# Fitting a nanobody to the strands of a BrnT toxin

A surface built from β-strands poses a mixed chemical problem. Exposed backbone groups need hydrogen-bond partners, while the side chains beside them may be oily, aromatic or charged, and a binder must accommodate them all at once. Here that surface belonged to a BrnT family toxin from Pseudomonadota, and the binder was a nanobody (VHH). Every structure was predicted, and every verdict on binding was computed from the modelled interface rather than measured.

Target sequence: MEITFDPAKDATNKRKHGCSLADAARFDWDTLIYEVDSRFDYGETRYRGLGYIGDRLHQVGFTFEGEAFRAISLRKANRREVRAYEQGNAST

Starting nanobody: EVQLVESGGGLVQPGGSLTLSCAASGSTDGIYVMAWYRQAPGKKRELVAGIDRGGIPYYMDSVKGRFTISRDNAKNSVYLQMNSLRAEDTAVYYCAASDRNLPPFEFYWGQGTLVTVSS

Predicted starting complex, target first:
Amino acid sequence: MEITFDPAKDATNKRKHGCSLADAARFDWDTLIYEVDSRFDYGETRYRGLGYIGDRLHQVGFTFEGEAFRAISLRKANRREVRAYEQGNAST
Amino acid sequence: EVQLVESGGGLVQPGGSLTLSCAASGSTDGIYVMAWYRQAPGKKRELVAGIDRGGIPYYMDSVKGRFTISRDNAKNSVYLQMNSLRAEDTAVYYCAASDRNLPPFEFYWGQGTLVTVSS
């Protein structure tokens, strides 16, 4: 998966969350669950997802640019998000 | 509420093809992303492919060029065309749907359909 990001968004992400958008390159895409992020009108379709970097669940804001993935935000998942992820992985 | 019903699973030889279908019924106006996940015995469930209401697809790297996801919004249905099947594609395949009426990162899930790729 090719990963891109805006340096200005990366700087903001480091200030807010203490991690770089470049860390999205370590994201395990097989573990992704995602949905459309409709909280605002971004002028493009944006998604939010949960998945693992190493053994820690992260929340990623992203969009697609052709076959590349553009990371917009990245942070460790909060407890509610961890619970939702674990419930979604329960036997169906 | 939304119900998802998968169909199209079965036994197929390596190199073969299969089409999975998933039909959504009930209160479907809030559905945005429909996706296929799969789970092999002893393995975690993994995302195979997803497609949003606008038809924008996503594929895991190992299925790109072999699998095609498509969507018929009028029928509230999603399809997975699986070509060039391999033994490692053997799994139960689950349909999932995101819905604006559910809490964040909660989804509707189907019951699963078994795909076995074996000689």
């Amino acid at each position: 998966m090719e990963i891109t990001f805006d340096p200005a968004k990366d700087a903001t992400n480091k200030r807010k969350h203490g991690c770089s958008l470049a860390d999205a390159a370590r994201f395990d895409w097989d573990t992704l669950i995602y949905e459309v992020d409709s909280r605002f009108d971004y002028g493009e379709t944006r998604y939010r997802g949960l998945g693992y970097i190493g053994d820690r669940l992260h929340q990623v804001g992203f969009t697609f640019e052709g076959e590349a993935f553009r990371a917009i935000s990245l942070r460790k998942a909060n407890r509610r998000e961890v619970r939702a992820y674990e419930q979604g992985n329960a036997s169906t | 509420e939304v119900q998802l019903v998968e169909s199209g699973g079965g036994l197929v030889q390596p190199g073969g093809s299969l089409t999975l279908s998933c039909a959504a019924s009930g209160s479907t106006d809030g559905i945005y992303v429909m996706a296929w996940y799969r789970q092999a015995p002893g393995k975690k469930r993994e995302l195979v492919a997803g497609i949003d209401r606008g038809g924008i697809p996503y594929y895991m790297d190992s299925v790109k060029g072999r699998f095609t996801i498509s969507r018929d919004n009028a029928k509230n249905s999603v399809y997975l065309q699986m070509n060039s099947l391999r033994a490692e594609d053997t799994a139960v395949y689950y349909c999932a749907a995101s819905d604006r009426n559910l809490p964040p990162f909660e989804f509707y899930w189907g019951q699963g359909t078994l795909v076995t790729v074996s000689s």

Residues were numbered sequentially along each chain, not by an antibody scheme. In the starting model, the nanobody's binding loops CDR1 and CDR3 lay against the target strand from Ile33 to Val36, while CDR2 reached target Tyr47 and Phe64. Each mutant was made from, and compared with, the best design so far, called the baseline.

## The target strand and the CDR2 patch

The first mutant combined p.Tyr32Asp in CDR1 with p.Phe107Tyr in CDR3, and predicted affinity rose. Binder Asp32 rested against target Val36, as the tyrosine had. Binder Phe107 had touched target Ile33 and Tyr34, whereas Tyr107, with its added hydroxyl, stayed against Ile33 and hydrogen-bonded to the Tyr34 backbone. Binder Pro104 lost contact with target Arg48, and binder Phe105 with target Ile33. Neither replacement could be credited alone, and both entered the baseline.

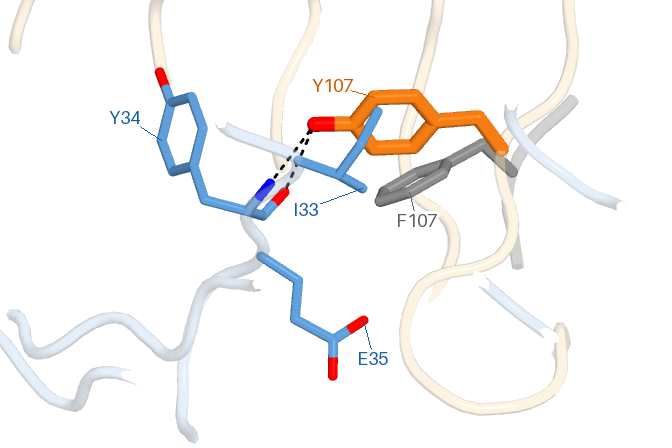
The p.Phe107Tyr replacement beside target Ile33, Tyr34 and Glu35, with the old side chain gray, the new one orange and target residues blue. Only one of the repeated predictions is pictured each time, with dashes for its possible hydrogen bonds; the discussion ignores those that don't recur across predictions.

With p.Ile56Val in CDR2, predicted affinity held about level. Both side chains leaned on target Phe64, so the extra carbon of isoleucine appeared to add little. The baseline kept Ile56.

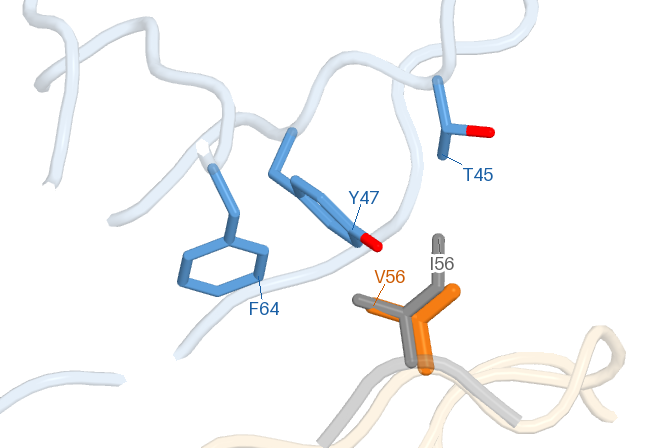
The p.Ile56Val replacement with target Thr45, Tyr47 and Phe64.

The CDR2 pair p.Asp52Leu and p.Tyr58Trp made the nanobody far less likely to bind, by the model. Binder Asp52 had hydrogen-bonded to target Tyr47, which leucine could only touch. Binder Tyr58 had contacted target Met1, Phe64 and Phe69; tryptophan gave up Phe69 and reached Leu32 and Tyr34, while binder Ile56 parted from Phe64. The missing hydrogen bond or the larger ring could have been responsible, and a new salt bridge from binder Lys64 to target Glu67 did not compensate. Neither replacement was kept.

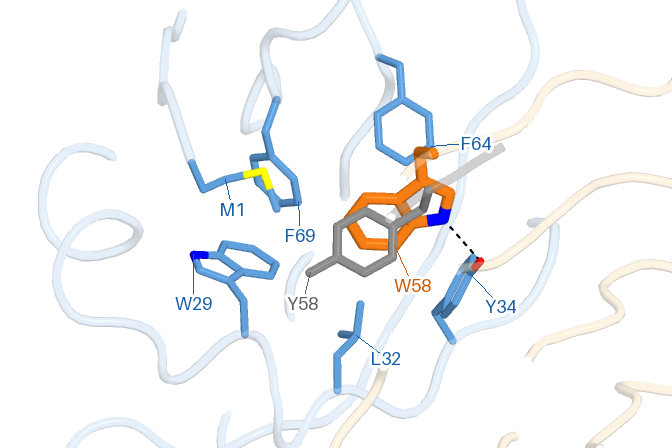
The p.Tyr58Trp replacement among target Met1, Leu32, Tyr34, Phe64 and Phe69.

## Around target Arg48 and Tyr34

In CDR3, p.Pro104Arg left predicted affinity essentially unchanged. The proline had only grazed target Glu35 and Ala84. Arginine lay against target Glu35 and Arg48, and the backbones of binder Phe105 and Tyr107 gained hydrogen bonds to target Asn89. Bringing a positive charge close to Arg48 may have offset those gains, and the replacement was set aside.

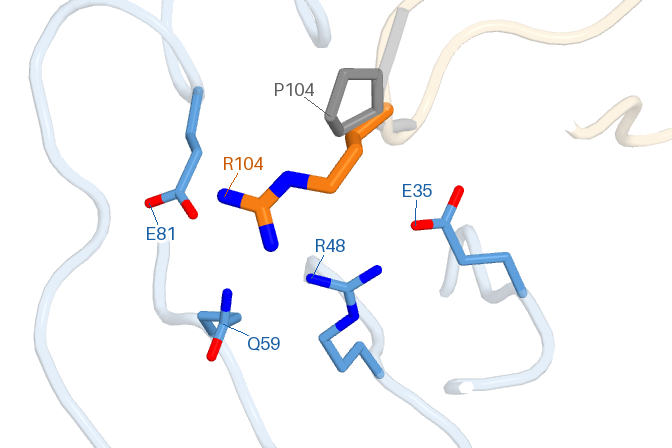
The p.Pro104Arg replacement with target Glu35, Arg48, Gln59 and Glu81.

At the same position, p.Pro104Trp lowered predicted affinity. The indole met target Glu35, Asp37 and Arg48, touching more than proline had, so added contact alone was no guide. A bulky, largely nonpolar ring may have suited these charged neighbours poorly. Proline stayed.

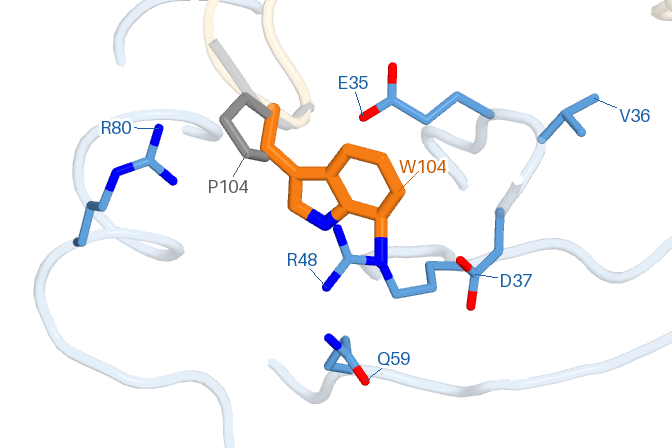
The p.Pro104Trp replacement near target Glu35, Asp37 and Arg48.

A mutant carrying p.Ile51Tyr and p.Tyr58Phe in CDR2 was about as likely to bind as the baseline, by the model. Binder residue 51 only brushed target Tyr34 in either form. Binder Phe58 retained target Met1 and Phe64 and exchanged Phe69 for Leu32 and Tyr34. The hydroxyl of Tyr58 therefore seemed dispensable, although the two replacements could have masked each other. The baseline was unchanged.

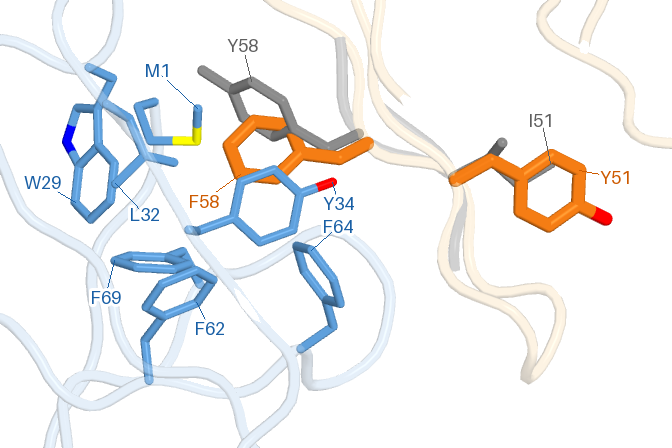
The p.Tyr58Phe and p.Ile51Tyr replacements with target Met1, Leu32, Tyr34, Phe64 and Phe69.

When p.Arg100Lys and p.Phe105Trp were made together in CDR3, predicted affinity fell sharply. Neither side chain at binder position 100 made a lasting contact. Binder Phe105 had nestled among target Glu35, Arg48, Gly49, Leu50, Gln59 and Glu81, with its backbone hydrogen-bonded to Glu35. Tryptophan preserved all of this, though binder Tyr37 lost touch with target Ile33. The larger ring may have strained the fit, but the contacts did not explain so large a fall. Both replacements were dropped.

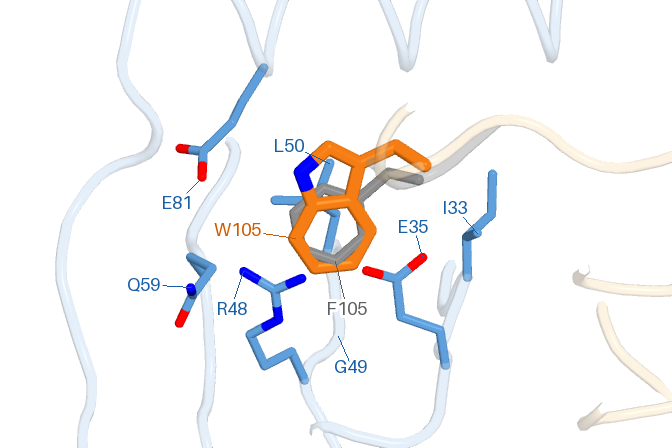
The p.Phe105Trp replacement among target Glu35, Arg48, Leu50, Gln59 and Glu81.

## The loops facing target Glu35 and Tyr47

Combining p.Val33Tyr in CDR1 with p.Gly50Leu in CDR2 made binding far less likely, by the model. Binder Val33 had sat against target Tyr34 and Glu35, and binder Gly50 had just reached Tyr34. The mutant could not be placed reliably on the target, so its contacts were unknown. Both replacements added bulk near the same strand, which suggested crowding, and neither was retained.

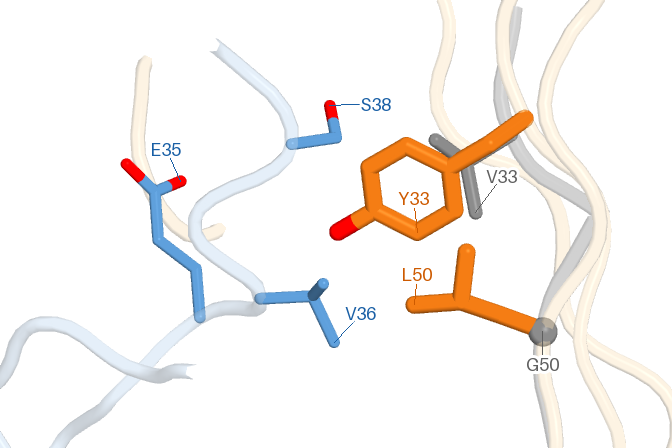
The p.Val33Tyr and p.Gly50Leu replacements with target Glu35, Val36 and Ser38, the old binder laid onto the new pose.

With p.Asp32Glu and p.Phe105Val, predicted affinity fell steeply. Binder Glu32 scarcely met target Val36, on which aspartate had rested. Binder Val105 kept the backbone hydrogen bond to target Glu35 but no longer reached Gln59 or Glu81, and binder Leu47, Asp52 and Ile56 also lost packing. Valine plausibly underfilled the space that the phenyl ring had occupied, although its effect was not separated from that of Glu32. The pair was discarded.

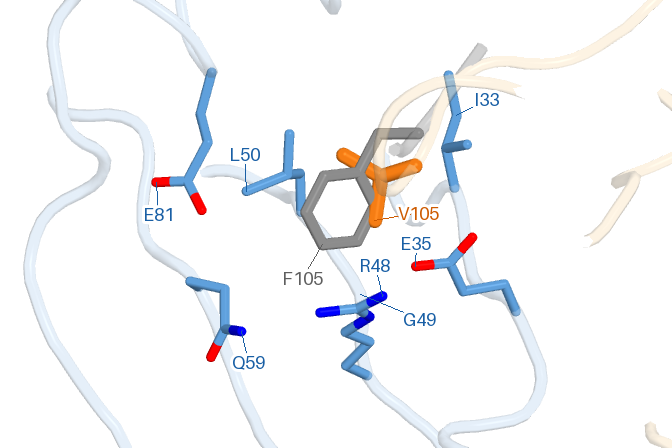
The p.Phe105Val replacement with target Glu35, Arg48, Leu50, Gln59 and Glu81.

The mutant bearing p.Asp52Gly and p.Glu106Asp was much less likely to bind, by the model. In the baseline, binder Asp52 had both touched and hydrogen-bonded to target Tyr47, while binder Glu106 skimmed target Ala84 and Gln87. No trustworthy arrangement emerged for the mutant. Glycine removed the carboxylate and probably loosened the loop, making it the likelier cause, though an unproven one. Neither replacement went forward.

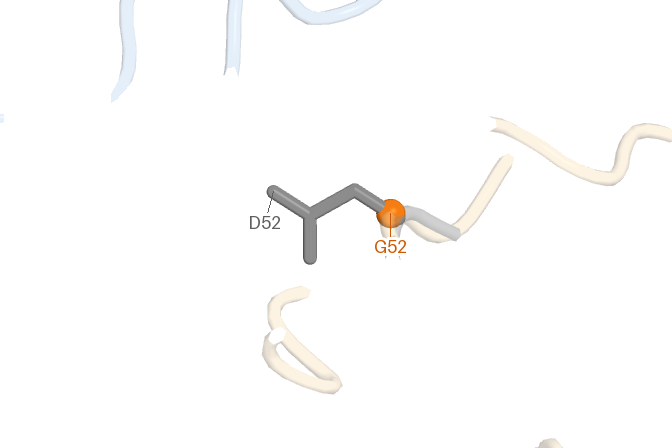
The p.Asp52Gly replacement, with the old binder laid onto the new pose and no target residue near enough to draw.

The single replacement p.Val33Phe caused a large fall in predicted affinity. Where binder Val33 had fitted against target Tyr34 and Glu35, phenylalanine left the complex without a dependable geometry. Both side chains were hydrophobic, so size or shape was the probable difficulty, and valine remained.

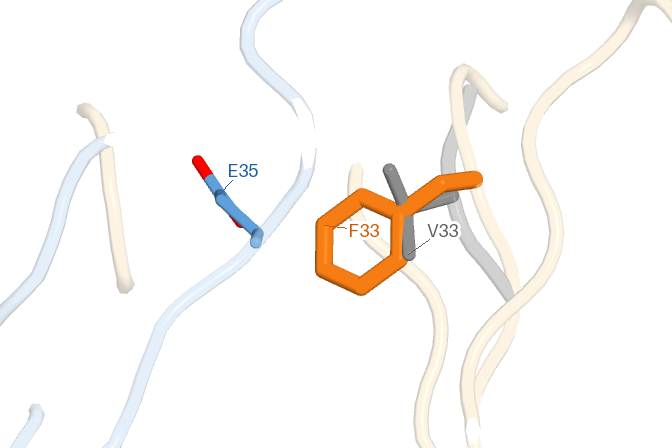
The p.Val33Phe replacement beside target Glu35, with the old binder superimposed on the new pose.

Made alone, p.Val33Tyr also lowered predicted affinity greatly and was not kept. Again the model could not settle how the nanobody sat against the strand. This replacement was thus enough to produce a loss like the one seen when it accompanied p.Gly50Leu, whose own effect remained unknown.

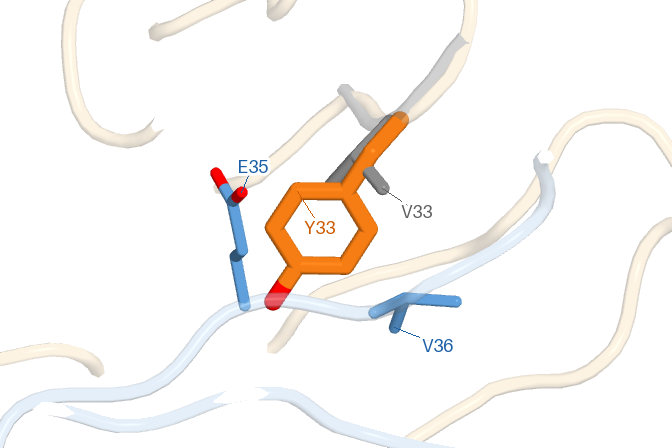
The p.Val33Tyr replacement beside target Glu35 and Val36, with the old binder laid onto the new pose.

Pairing p.Val33Gln with p.Arg100Lys left the nanobody far less likely to bind, by the model. Its placement was too uncertain for contacts to be read. Binder Arg100 had no steady partner, so suspicion fell mainly on glutamine, although the lysine was never tested alone. All the variants at position 33 were consistent with a need for a compact side chain against target Tyr34 and Glu35. The baseline stood.

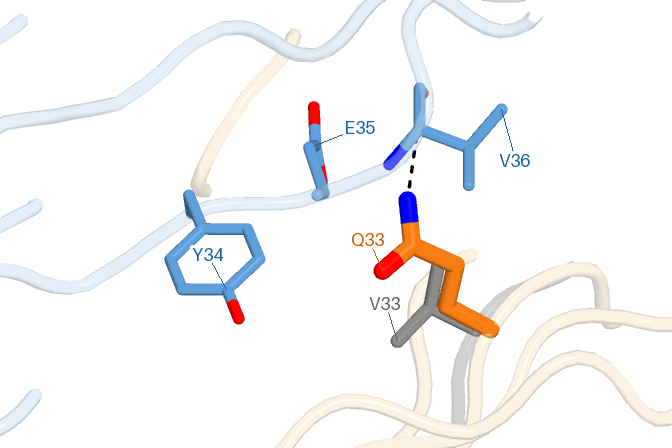
The p.Val33Gln replacement with target Tyr34, Glu35 and Val36, the old binder superimposed on the new pose.

After p.Phe105Tyr, predicted affinity stayed about the same. Binder Tyr105 retained the backbone hydrogen bond to target Glu35 and still lay against Arg48, Gly49, Leu50 and Glu81. Packing with target Glu35 and Gln59 gave way to a hydrogen bond with Gln59. The site apparently accepted either six-membered ring, with the new bond perhaps only repaying the cost of taking the hydroxyl out of water. Phenylalanine was kept.

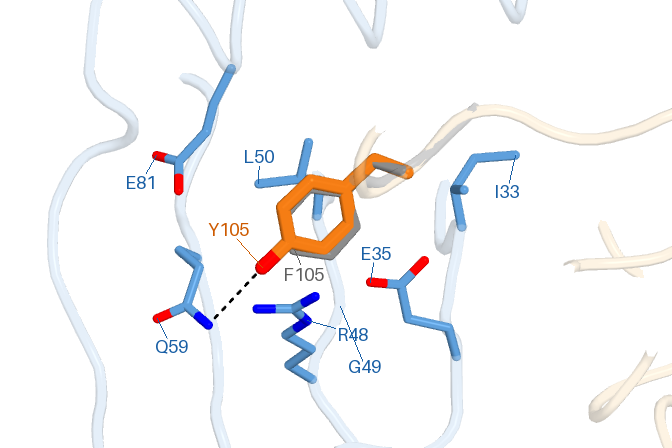
The p.Phe105Tyr replacement among target Glu35, Arg48, Leu50, Gln59 and Glu81.

## The aromatic patch at target Phe64

The p.Ile56Met mutant was about as likely to bind as the baseline, by the model, and was not adopted. Methionine lay on target Phe64 just as isoleucine and valine had, suggesting that this contact tolerated nonpolar side chains of several shapes.

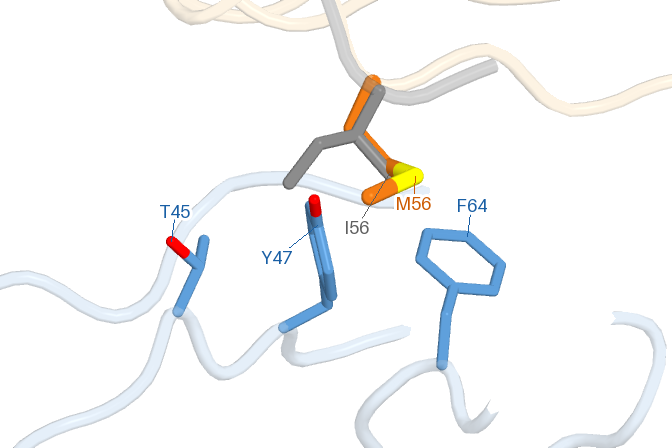
The p.Ile56Met replacement with target Thr45, Tyr47 and Phe64.

Nearby, p.Tyr58Leu raised predicted affinity. Binder Leu58 kept the tyrosine's contacts with target Phe64 and Phe69 and traded Met1 for Tyr34. Elsewhere, binder Met60 met target Trp29, binder Glu106 met target Ala84, and the binder Phe105 backbone bonded to target Asn89, while binder Tyr37 and Leu47 lost some packing. Of the side chains tried at position 58, only leucine touched Tyr34, Phe64 and Phe69 together, so its branched shape may have fitted this aromatic cluster better than a flat ring. It joined the baseline.

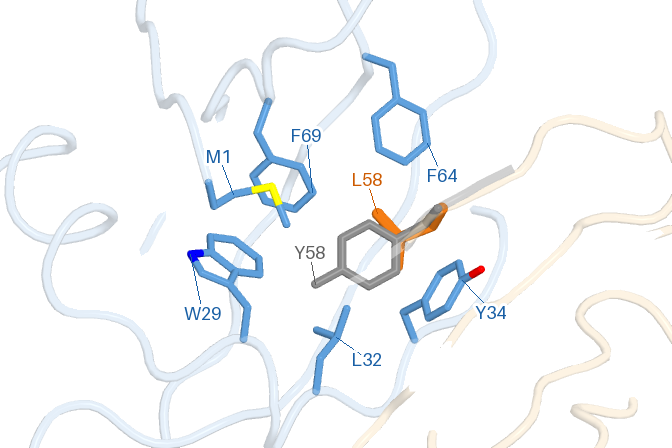
The p.Tyr58Leu replacement among target Met1, Trp29, Tyr34, Phe64 and Phe69.

## Beside target Ile33, Tyr34 and Asn89

On the new baseline, p.Tyr107Met left predicted affinity about level. Binder Tyr107 had lain against target Ile33 and Tyr34, hydrogen-bonding to the Tyr34 backbone and, through its own backbone, to target Asn89. Methionine made only glancing contact with Tyr34. New hydrogen bonds, from binder Asp32 to the target Val36 backbone and from binder Arg45 to the target Gly88 backbone, may have compensated. Tyrosine stayed.

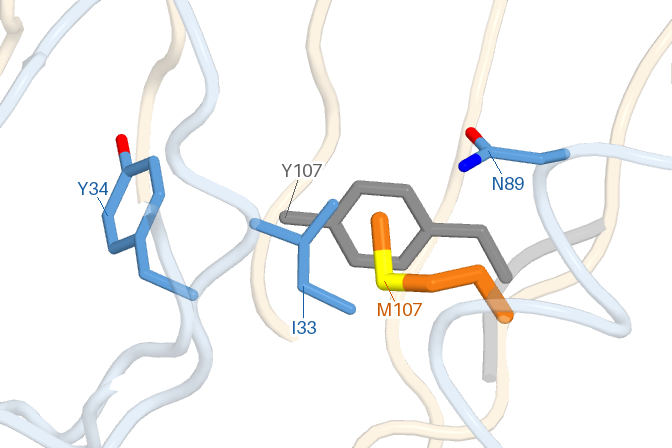
The p.Tyr107Met replacement with target Ile33, Tyr34 and Asn89.

With p.Tyr107Leu, binding was about as likely as before, by the model. Leucine touched target Ile33 but made none of the tyrosine's hydrogen bonds, while binder Tyr37 regained contact with Ile33. Those bonds thus appeared inessential in this background, a reason for caution in attributing the first mutant's gain to them. The replacement was not carried forward.

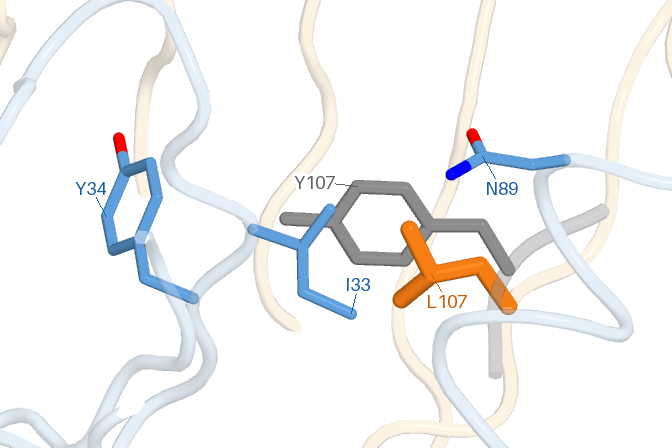
The p.Tyr107Leu replacement with target Ile33, Tyr34 and Asn89.

In CDR2, p.Ile51Trp made predicted affinity fall. Like isoleucine, tryptophan hardly reached target Tyr34. Binder Tyr37 and Trp109 gained contact with target Ile33, while binder Arg45 and Phe105 lost hydrogen bonds to target Asn89 and binder Glu106 left target Ala84. The same losses had been tolerated in the preceding position 107 mutants, so the contacts did not explain the result. Isoleucine was retained.

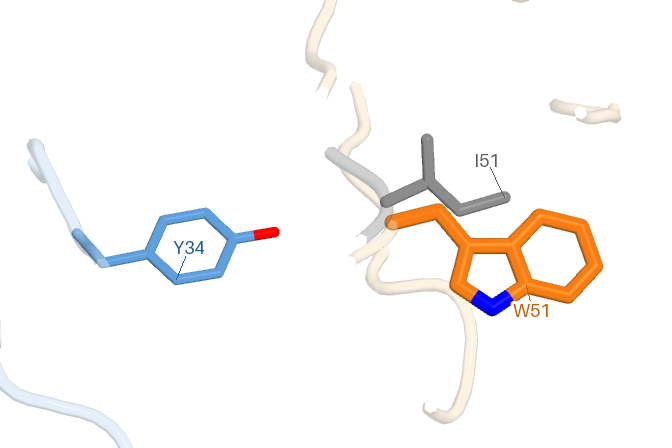
The p.Ile51Trp replacement beside target Tyr34.

## The whole interface

The best design carried p.Tyr32Asp, p.Tyr58Leu and p.Phe107Tyr. By the model, it was far more likely to bind than the starting nanobody, and its interface was predicted with confidence.

Final nanobody: EVQLVESGGGLVQPGGSLTLSCAASGSTDGIDVMAWYRQAPGKKRELVAGIDRGGIPLYMDSVKGRFTISRDNAKNSVYLQMNSLRAEDTAVYYCAASDRNLPPFEYYWGQGTLVTVSS

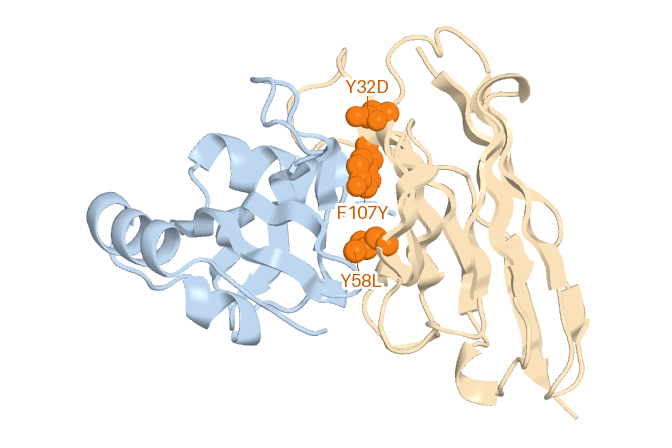
The whole final complex, with the target pale blue, the binder pale orange and the side chains that differ from the start as orange spheres.

The predictions favored a binder with compact Val33 against target Tyr34 and Glu35, and aliphatic Leu58 in the aromatic cluster of target Tyr34, Phe64 and Phe69. They also favored Asp52 as a hydrogen-bond partner for target Tyr47, and phenylalanine or tyrosine at position 105 beside target Arg48 and Leu50, although the evidence against alternatives at these two positions came from paired replacements. Binder Asp32 and Tyr107 were favored as a pair, yet position 107 also accepted leucine or methionine, and position 56 accepted valine or methionine.

The predictions argued against aromatic rings at binder position 33, and probably glutamine there too, and against tryptophan at 51 or 104. With less certainty, they disfavored removing the carboxylate at 52 or placing tryptophan or valine at 105. Across this surface, they favored side chains matched to the available space over those that simply touched more of the target.